Engineer: The target is an anti-sigma factor antagonist from Micromonosporaceae: MRVRVDRCDPDVPVIHVGGDLAYTTAAPLRTEIDQILGGGPAGLVLDFAELEFIDSTGLSVIVHAWREGQRAGIALRLHAVPRFLATILDMTGVTGLLARTATESDDLTESDRPAATA

The starting binder is: SRTVRRMREMFEKAKATRSKQDLRSFLDQALIEMFKMLERGEPAALRELKAMAQKGLDEYLEVDAN

Analyst: Every structure and binding outcome discussed here is a computed prediction, not a measurement.

Engineer: Does the candidate with Asp58 to Leu, in the binder's helix 3, retain less affinity than the starting design?

Analyst: No, it is predicted to hold far more. Neither side chain makes steady contact with the target here, so the contacts don't explain the gain. This candidate becomes the template, the best design so far, on which further mutations are made.

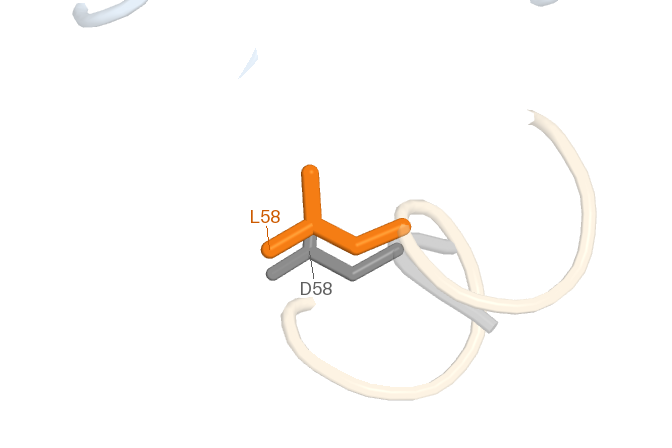
Asp58 to Leu is shown with the old side chain gray and the new one orange; target residues would be blue, but none is close enough to draw. These views use one predicted model apiece and draw its polar contacts as dashes; the description keeps to bonds found in a majority of the models.

Engineer: I'm deciding whether to order Phe35 to Asn and Leu38 to Tyr in helix 2, with Lys50 to Leu in helix 3. Does that bind better or worse than the template?

Analyst: Far worse; predicted binding drops. In the template, Phe35 rests against the target's Phe84, Thr87, Ile88 and Met91, Leu38 grazes its Thr87, and Lys50 lies on its Met91. The candidate cannot be placed reliably. Removing a ring from that greasy patch may be costly, but no mutation is isolated.

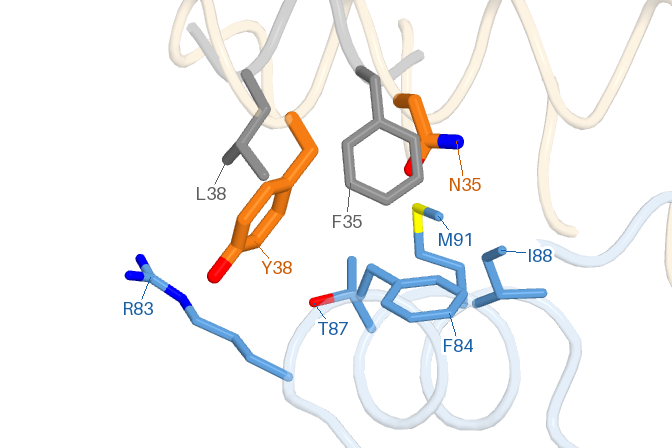
Phe35 to Asn and Leu38 to Tyr are shown with target Phe84, Thr87, Ile88 and Met91.

Engineer: With Leu46 to Tyr in helix 3, is binding tightened or loosened?

Analyst: Greatly loosened, by the look of the prediction. Leucine only brushes target Met91, whereas tyrosine settles against it. The binder's Lys50 gains a salt bridge to target Asp90, and its Leu31 loses contact with target Asp55. These shifts don't explain so large a drop.

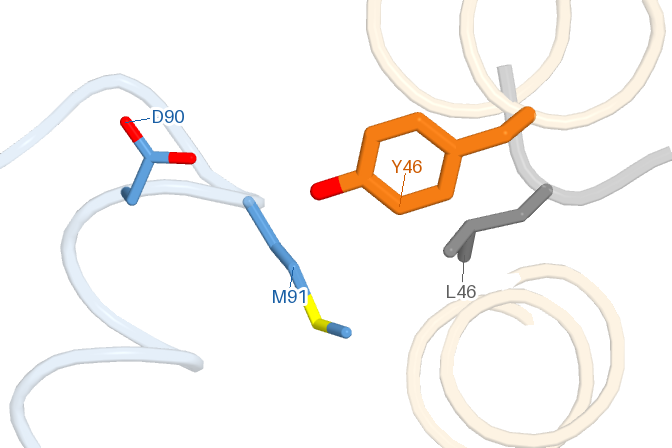
Leu46 to Tyr is shown with target Asp90 and Met91.

Engineer: Does Gln54 to Tyr, in helix 3, impair binding?

Analyst: Yes, modelled binding is severely impaired. Glutamine hydrogen-bonds to the backbone of target Met91 and lies against Thr92 and Gly93, where the target's helix gives way to a loop. Tyrosine keeps only Gly93, which suggests that a rigid ring fits here less well than a slender, flexible chain.

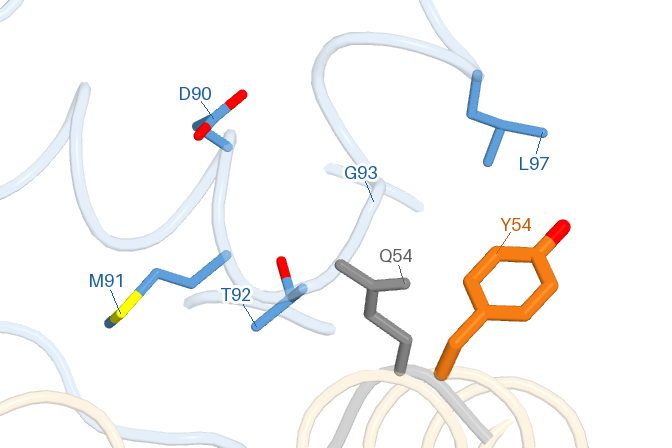
Gln54 to Tyr is shown with target Met91, Thr92 and Gly93.

Engineer: Would Leu31 to Gln in helix 2, with Tyr60 to Asn in helix 3, help or hurt?

Analyst: Hurt badly, the prediction says. Leu31 sits against target Asp55 and Ile88, and Tyr60 against target Ser60, but the candidate has no dependable bound arrangement. A polar amide may suit the surface around Ile88 poorly, though either mutation could be responsible.

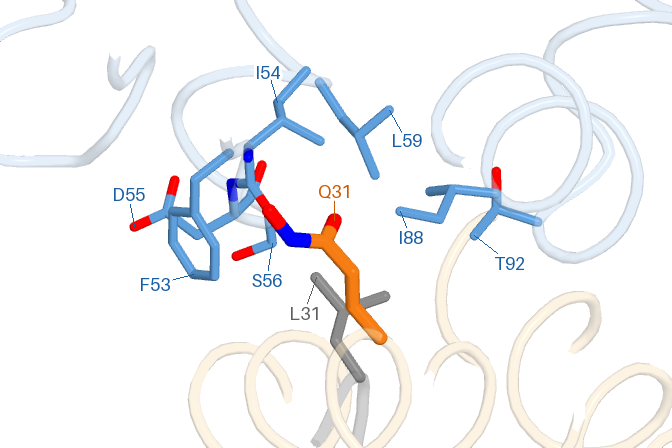
Leu31 to Gln is shown with target Asp55, Leu59, Ile88 and Thr92.

Engineer: Does a candidate combining Leu31 to Ile, Leu46 to Tyr and, in helix 3, Leu57 to Phe retain less affinity than the template?

Analyst: No, it is predicted to hold more, and all three mutations carry forward. Ile31 keeps target Ile88 and trades Asp55 for Thr92. Tyr46 again leans on target Met91. Where Leu57 meets only target Thr92, Phe57 also reaches Leu59, Val63 and Val94, plausibly filling a hydrophobic hollow. The binder's Lys50 gains a salt bridge to target Asp90, and its Gln54 moves its hydrogen bond from the Met91 backbone to that of Asp90. Since Tyr46 alone fares badly, its effect seems to depend on the accompanying mutations.

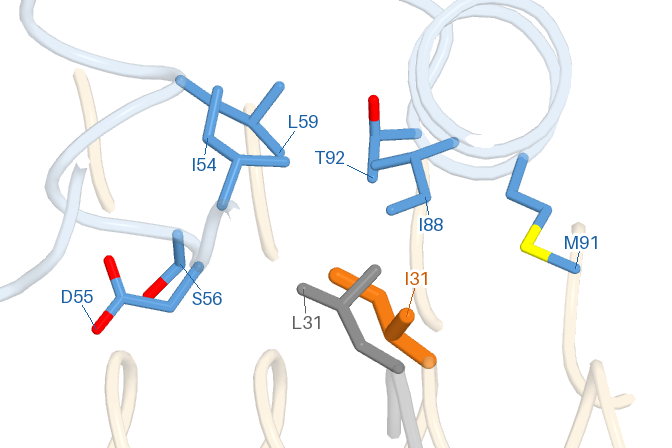
Leu31 to Ile is shown with target Asp55, Ile88 and Thr92.

Engineer: I'm considering ordering Phe35 to Tyr. Does it bind better or worse than this template?

Analyst: Worse; computed binding drops. Both rings contact target Thr87, Ile88 and Met91, and tyrosine adds a hydrogen bond to the backbone of target Phe84. That bond may not repay the cost of stripping water from the hydroxyl.

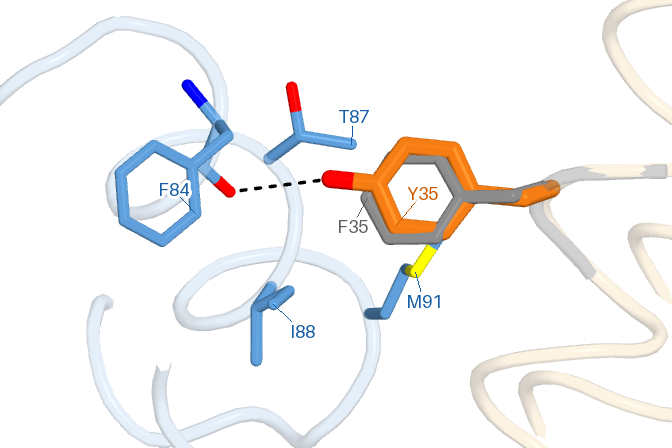
Phe35 to Tyr is shown with target Phe84, Thr87, Ile88 and Met91.

Engineer: With Tyr60 to His and Leu61 to Glu, late in helix 3, is binding tightened or loosened?

Analyst: Loosened, as modelled. Tyr60 now rests on target Ser56, while His60 merely skims Ser60. Leu61 covers target Ser60 and Val63; Glu61 instead meets the target's His64 and Arg67, hydrogen-bonding to the histidine but approaching its Glu68. Lost hydrophobic contact and charge repulsion could both contribute.

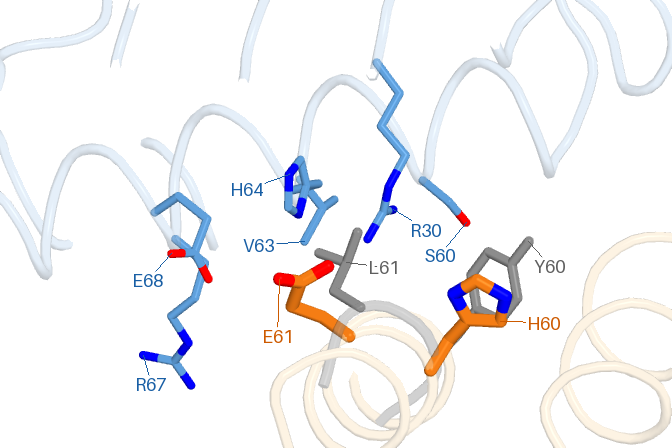
Leu61 to Glu and Tyr60 to His are shown with target Ser60, Val63, His64, Arg67 and Glu68, the old binder laid onto the new pose.

Engineer: Does combining Leu27 to Lys in helix 2 with Tyr60 to Phe and Leu61 to His impair binding?

Analyst: Yes, predicted binding is heavily impaired. Lys27 keeps leucine's contact with target Ser56, but Phe60 loses tyrosine's. His61 keeps target Val63, leaves Ser60 and hydrogen-bonds to Arg67. Among other shifts, the binder's Phe57 gains target Ser56 but loses Val63 and Val94, so disturbed hydrophobic packing may outweigh the new contacts.

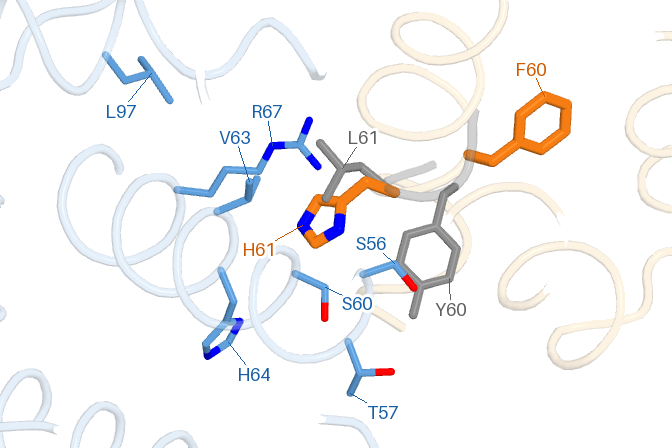
Leu61 to His and Tyr60 to Phe are shown with target Ser56, Ser60, Val63 and Arg67.

Engineer: Would the binder's Leu23 to Tyr in helix 2, with Asp64 to Leu in helix 3, help or hurt?

Analyst: Help, according to the prediction, so both join the template. Neither residue at 23 steadily contacts the target. Asp64 forms a salt bridge with target Arg30, whereas Leu64 just grazes target Ser60. The contacts leave this gain unexplained.

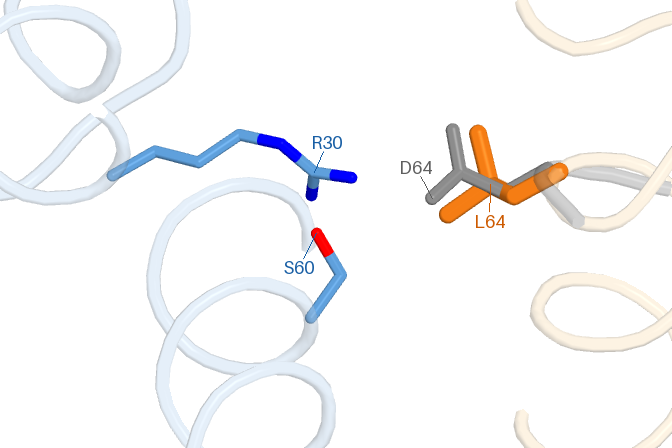
Asp64 to Leu is shown with target Arg30 and Ser60.

Engineer: Does the candidate with Met34 to Arg in helix 2, Lys50 to Glu and Leu64 to Ala retain less affinity?

Analyst: Yes, it is expected to retain far less, and its position on the target is uncertain. In the template, Met34 and Lys50 touch target Met91, Lys50 pairs with target Asp90, and Leu64 brushes target Ser60. Putting a charge against methionine and an acid beside aspartate could each do harm.

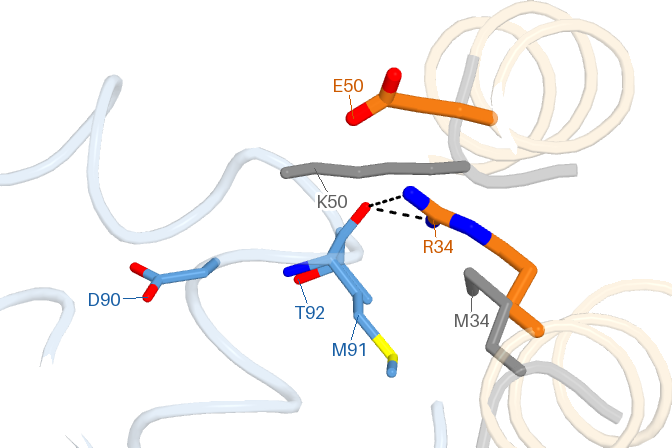
Lys50 to Glu and Met34 to Arg are shown with target Asp90, Met91 and Thr92.

Engineer: Suppose I order Asp28 to His in helix 2, with Gln54 to Lys. Is binding better or worse?

Analyst: Much worse; modelled binding drops, and no trustworthy complex emerges. Asp28 hydrogen-bonds to the backbone and side chain of target Ser56, despite the like charge of target Asp55 nearby. Gln54 bonds to the backbone of target Asp90. This pair alone cannot show which replacement matters.

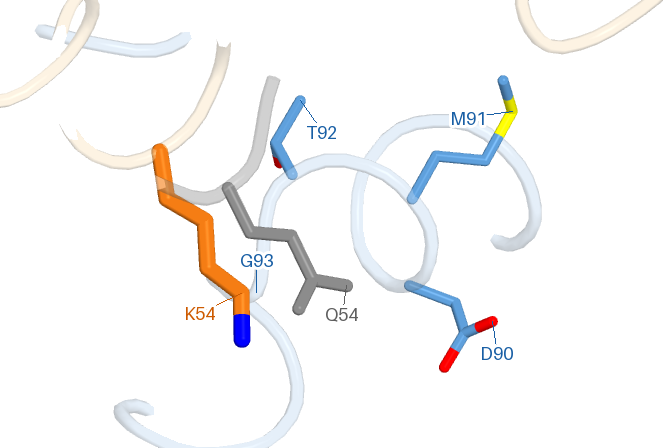
Gln54 to Lys is shown with target Asp90, Met91, Thr92 and Gly93.

Engineer: With Gln54 to Lys alone, is binding tightened or loosened?

Analyst: Seemingly neither, in the prediction, so the template keeps glutamine. Lysine loses the backbone hydrogen bond but still lies along target Thr92 and Gly93. That bond therefore looks dispensable, which points to Asp28 to His as the likely problem in the previous candidate.

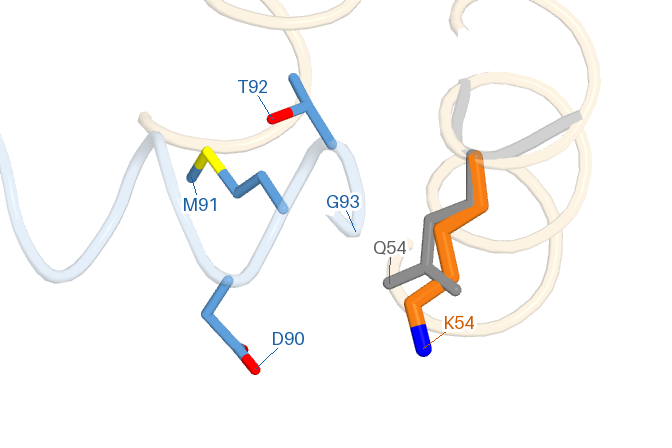
Gln54 to Lys on its own is shown with target Asp90, Met91, Thr92 and Gly93.

Engineer: Do Lys20 to Ala and Met34 to Leu, both in helix 2, impair binding?

Analyst: No; predicted binding stays about the same, and the template is unchanged. Position 20 has no lasting target contact either way. Leu34 sits on target Met91 as methionine does, suggesting that another hydrophobic chain of similar size can serve.

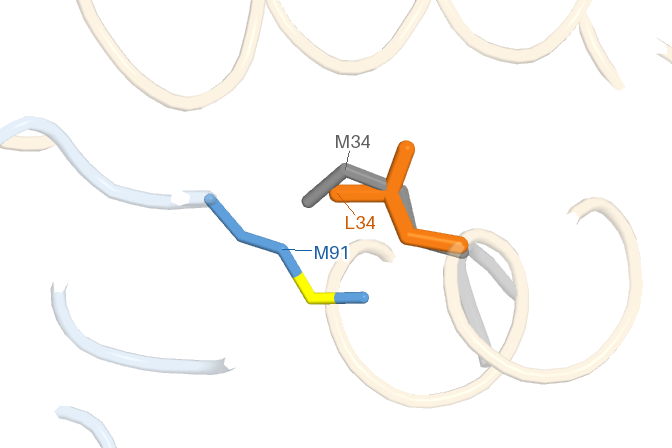
Met34 to Leu is shown with target Met91.

Engineer: Would Phe35 to Asp with Lys50 to Arg help or hurt?

Analyst: Hurt greatly, as computed. Phe35 covers target Thr87, Ile88 and Met91, while Asp35 scarcely reaches Met91. Arg50 keeps target Met91 but loses lysine's salt bridge to Asp90, despite being positive too. Both the exposed greasy patch and the broken pairing may matter.

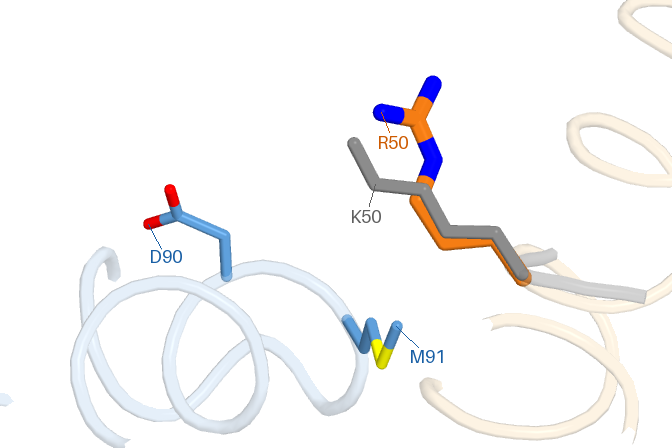
Lys50 to Arg is shown with target Asp90 and Met91.

Engineer: Does the candidate with Arg24 to Pro and Asp28 to Pro in helix 2, plus Ala53 to Ile in helix 3, retain less affinity?

Analyst: Yes, far less is predicted, with no reliable placement. In the template, Arg24 lies on target Tyr23, Asp28 bonds to target Ser56, and Ala53 lightly touches target Met91 and Thr92. Prolines may distort the helix and cannot supply those hydrogen bonds, while isoleucine could crowd the interface.

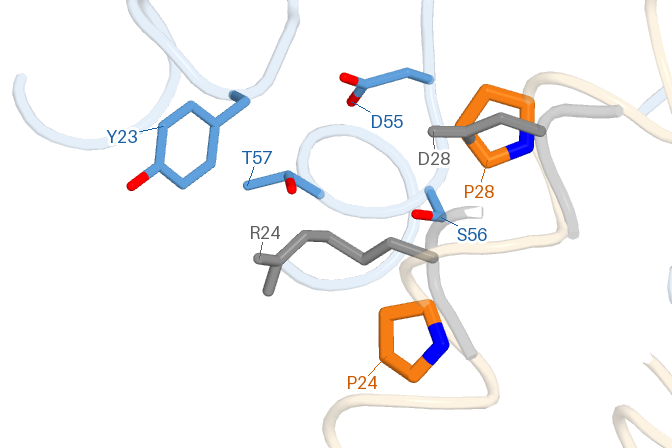
Asp28 to Pro and Arg24 to Pro are shown with target Tyr23, Asp55, Ser56 and Thr57.

Engineer: I'm weighing an order for Arg24 to Gln with Tyr46 to Leu. Does it bind better or worse?

Analyst: Worse; predicted binding drops. Gln24 exchanges arginine's contact with target Tyr23 for a hydrogen bond to target Thr57, and Leu46 gives up tyrosine's hold on target Met91. Either lost contact could account for it.

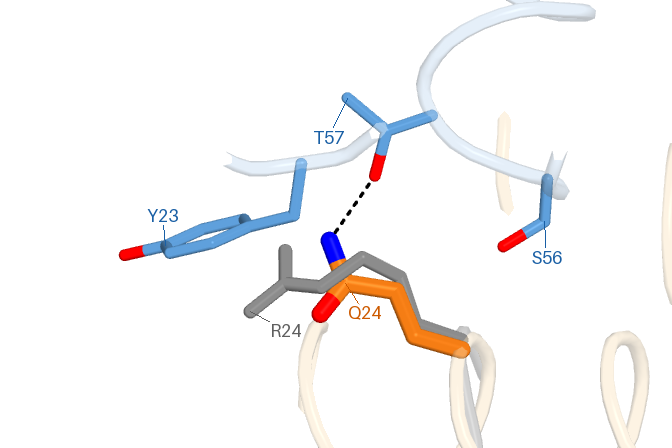
Arg24 to Gln is shown with target Tyr23, Ser56 and Thr57.

Engineer: With Arg24 to Gln and Ile32 to Pro, also in helix 2, is binding tightened or loosened?

Analyst: Seemingly neither, as modelled, so the template stands. Gln24 again trades target Tyr23 for Thr57, and neither residue at 32 steadily touches the target. This suggests that losing Tyr46 drives the previous drop, and that the helix can tolerate a proline here.

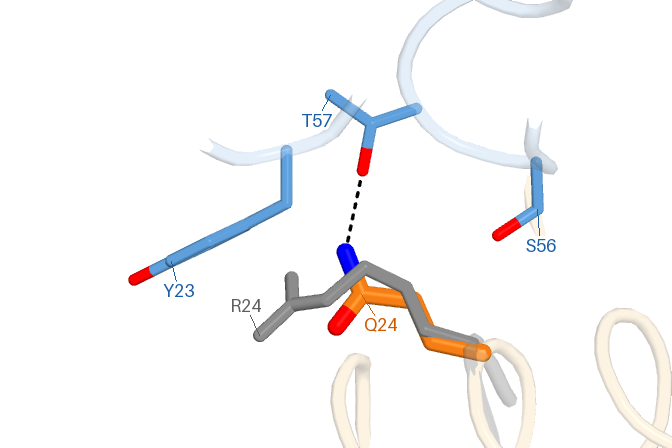
Arg24 to Gln is shown in this candidate with target Tyr23, Ser56 and Thr57.

Engineer: Which candidate ranks best overall?

Analyst: The one carrying Leu23 to Tyr, Leu31 to Ile, Leu46 to Tyr, Leu57 to Phe, Asp58 to Leu and Asp64 to Leu. Its interface is confidently modelled, and it is predicted to bind far better than the start.

Its sequence is: SRTVRRMREMFEKAKATRSKQDYRSFLDQAIIEMFKMLERGEPAAYRELKAMAQKGFLEYLEVLAN

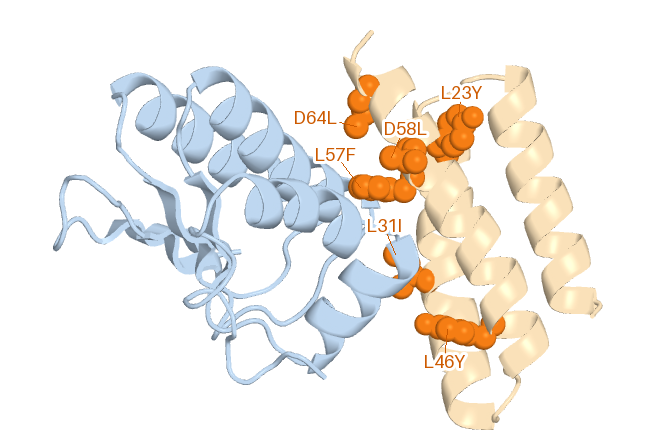
The whole final complex is shown with the target pale blue, the binder pale orange and the side chains that differ from the start as orange spheres.

Engineer: What does this target want from a binder?

Analyst: The predictions favor a hydrophobic face across helices 2 and 3. The binder's Ile31, Phe35 and methionine or leucine at 34 cover the target's surface around Ile88 and Met91. Tyr46 joins them, though it appears useful only alongside Ile31 and Phe57. Phe57 spans target Leu59, Val63, Thr92 and Val94, with Leu61 also on Val63. Leucine is strongly favored over aspartate at 58, and in the final design it reaches target Leu97.

Around that face, the predictions favor Asp28 hydrogen-bonding to target Ser56, with Leu27 and Tyr60 against the same serine, Lys50 pairing with target Asp90, and a flexible glutamine or lysine at 54. They disfavor tyrosine at 35 or 54. On the less direct evidence of combined mutations, they also argue against polar or charged replacements at 31, 34, 35 and 61, and against replacing Asp28 or Lys50. An added hydrogen bond is no assurance of better predicted binding here.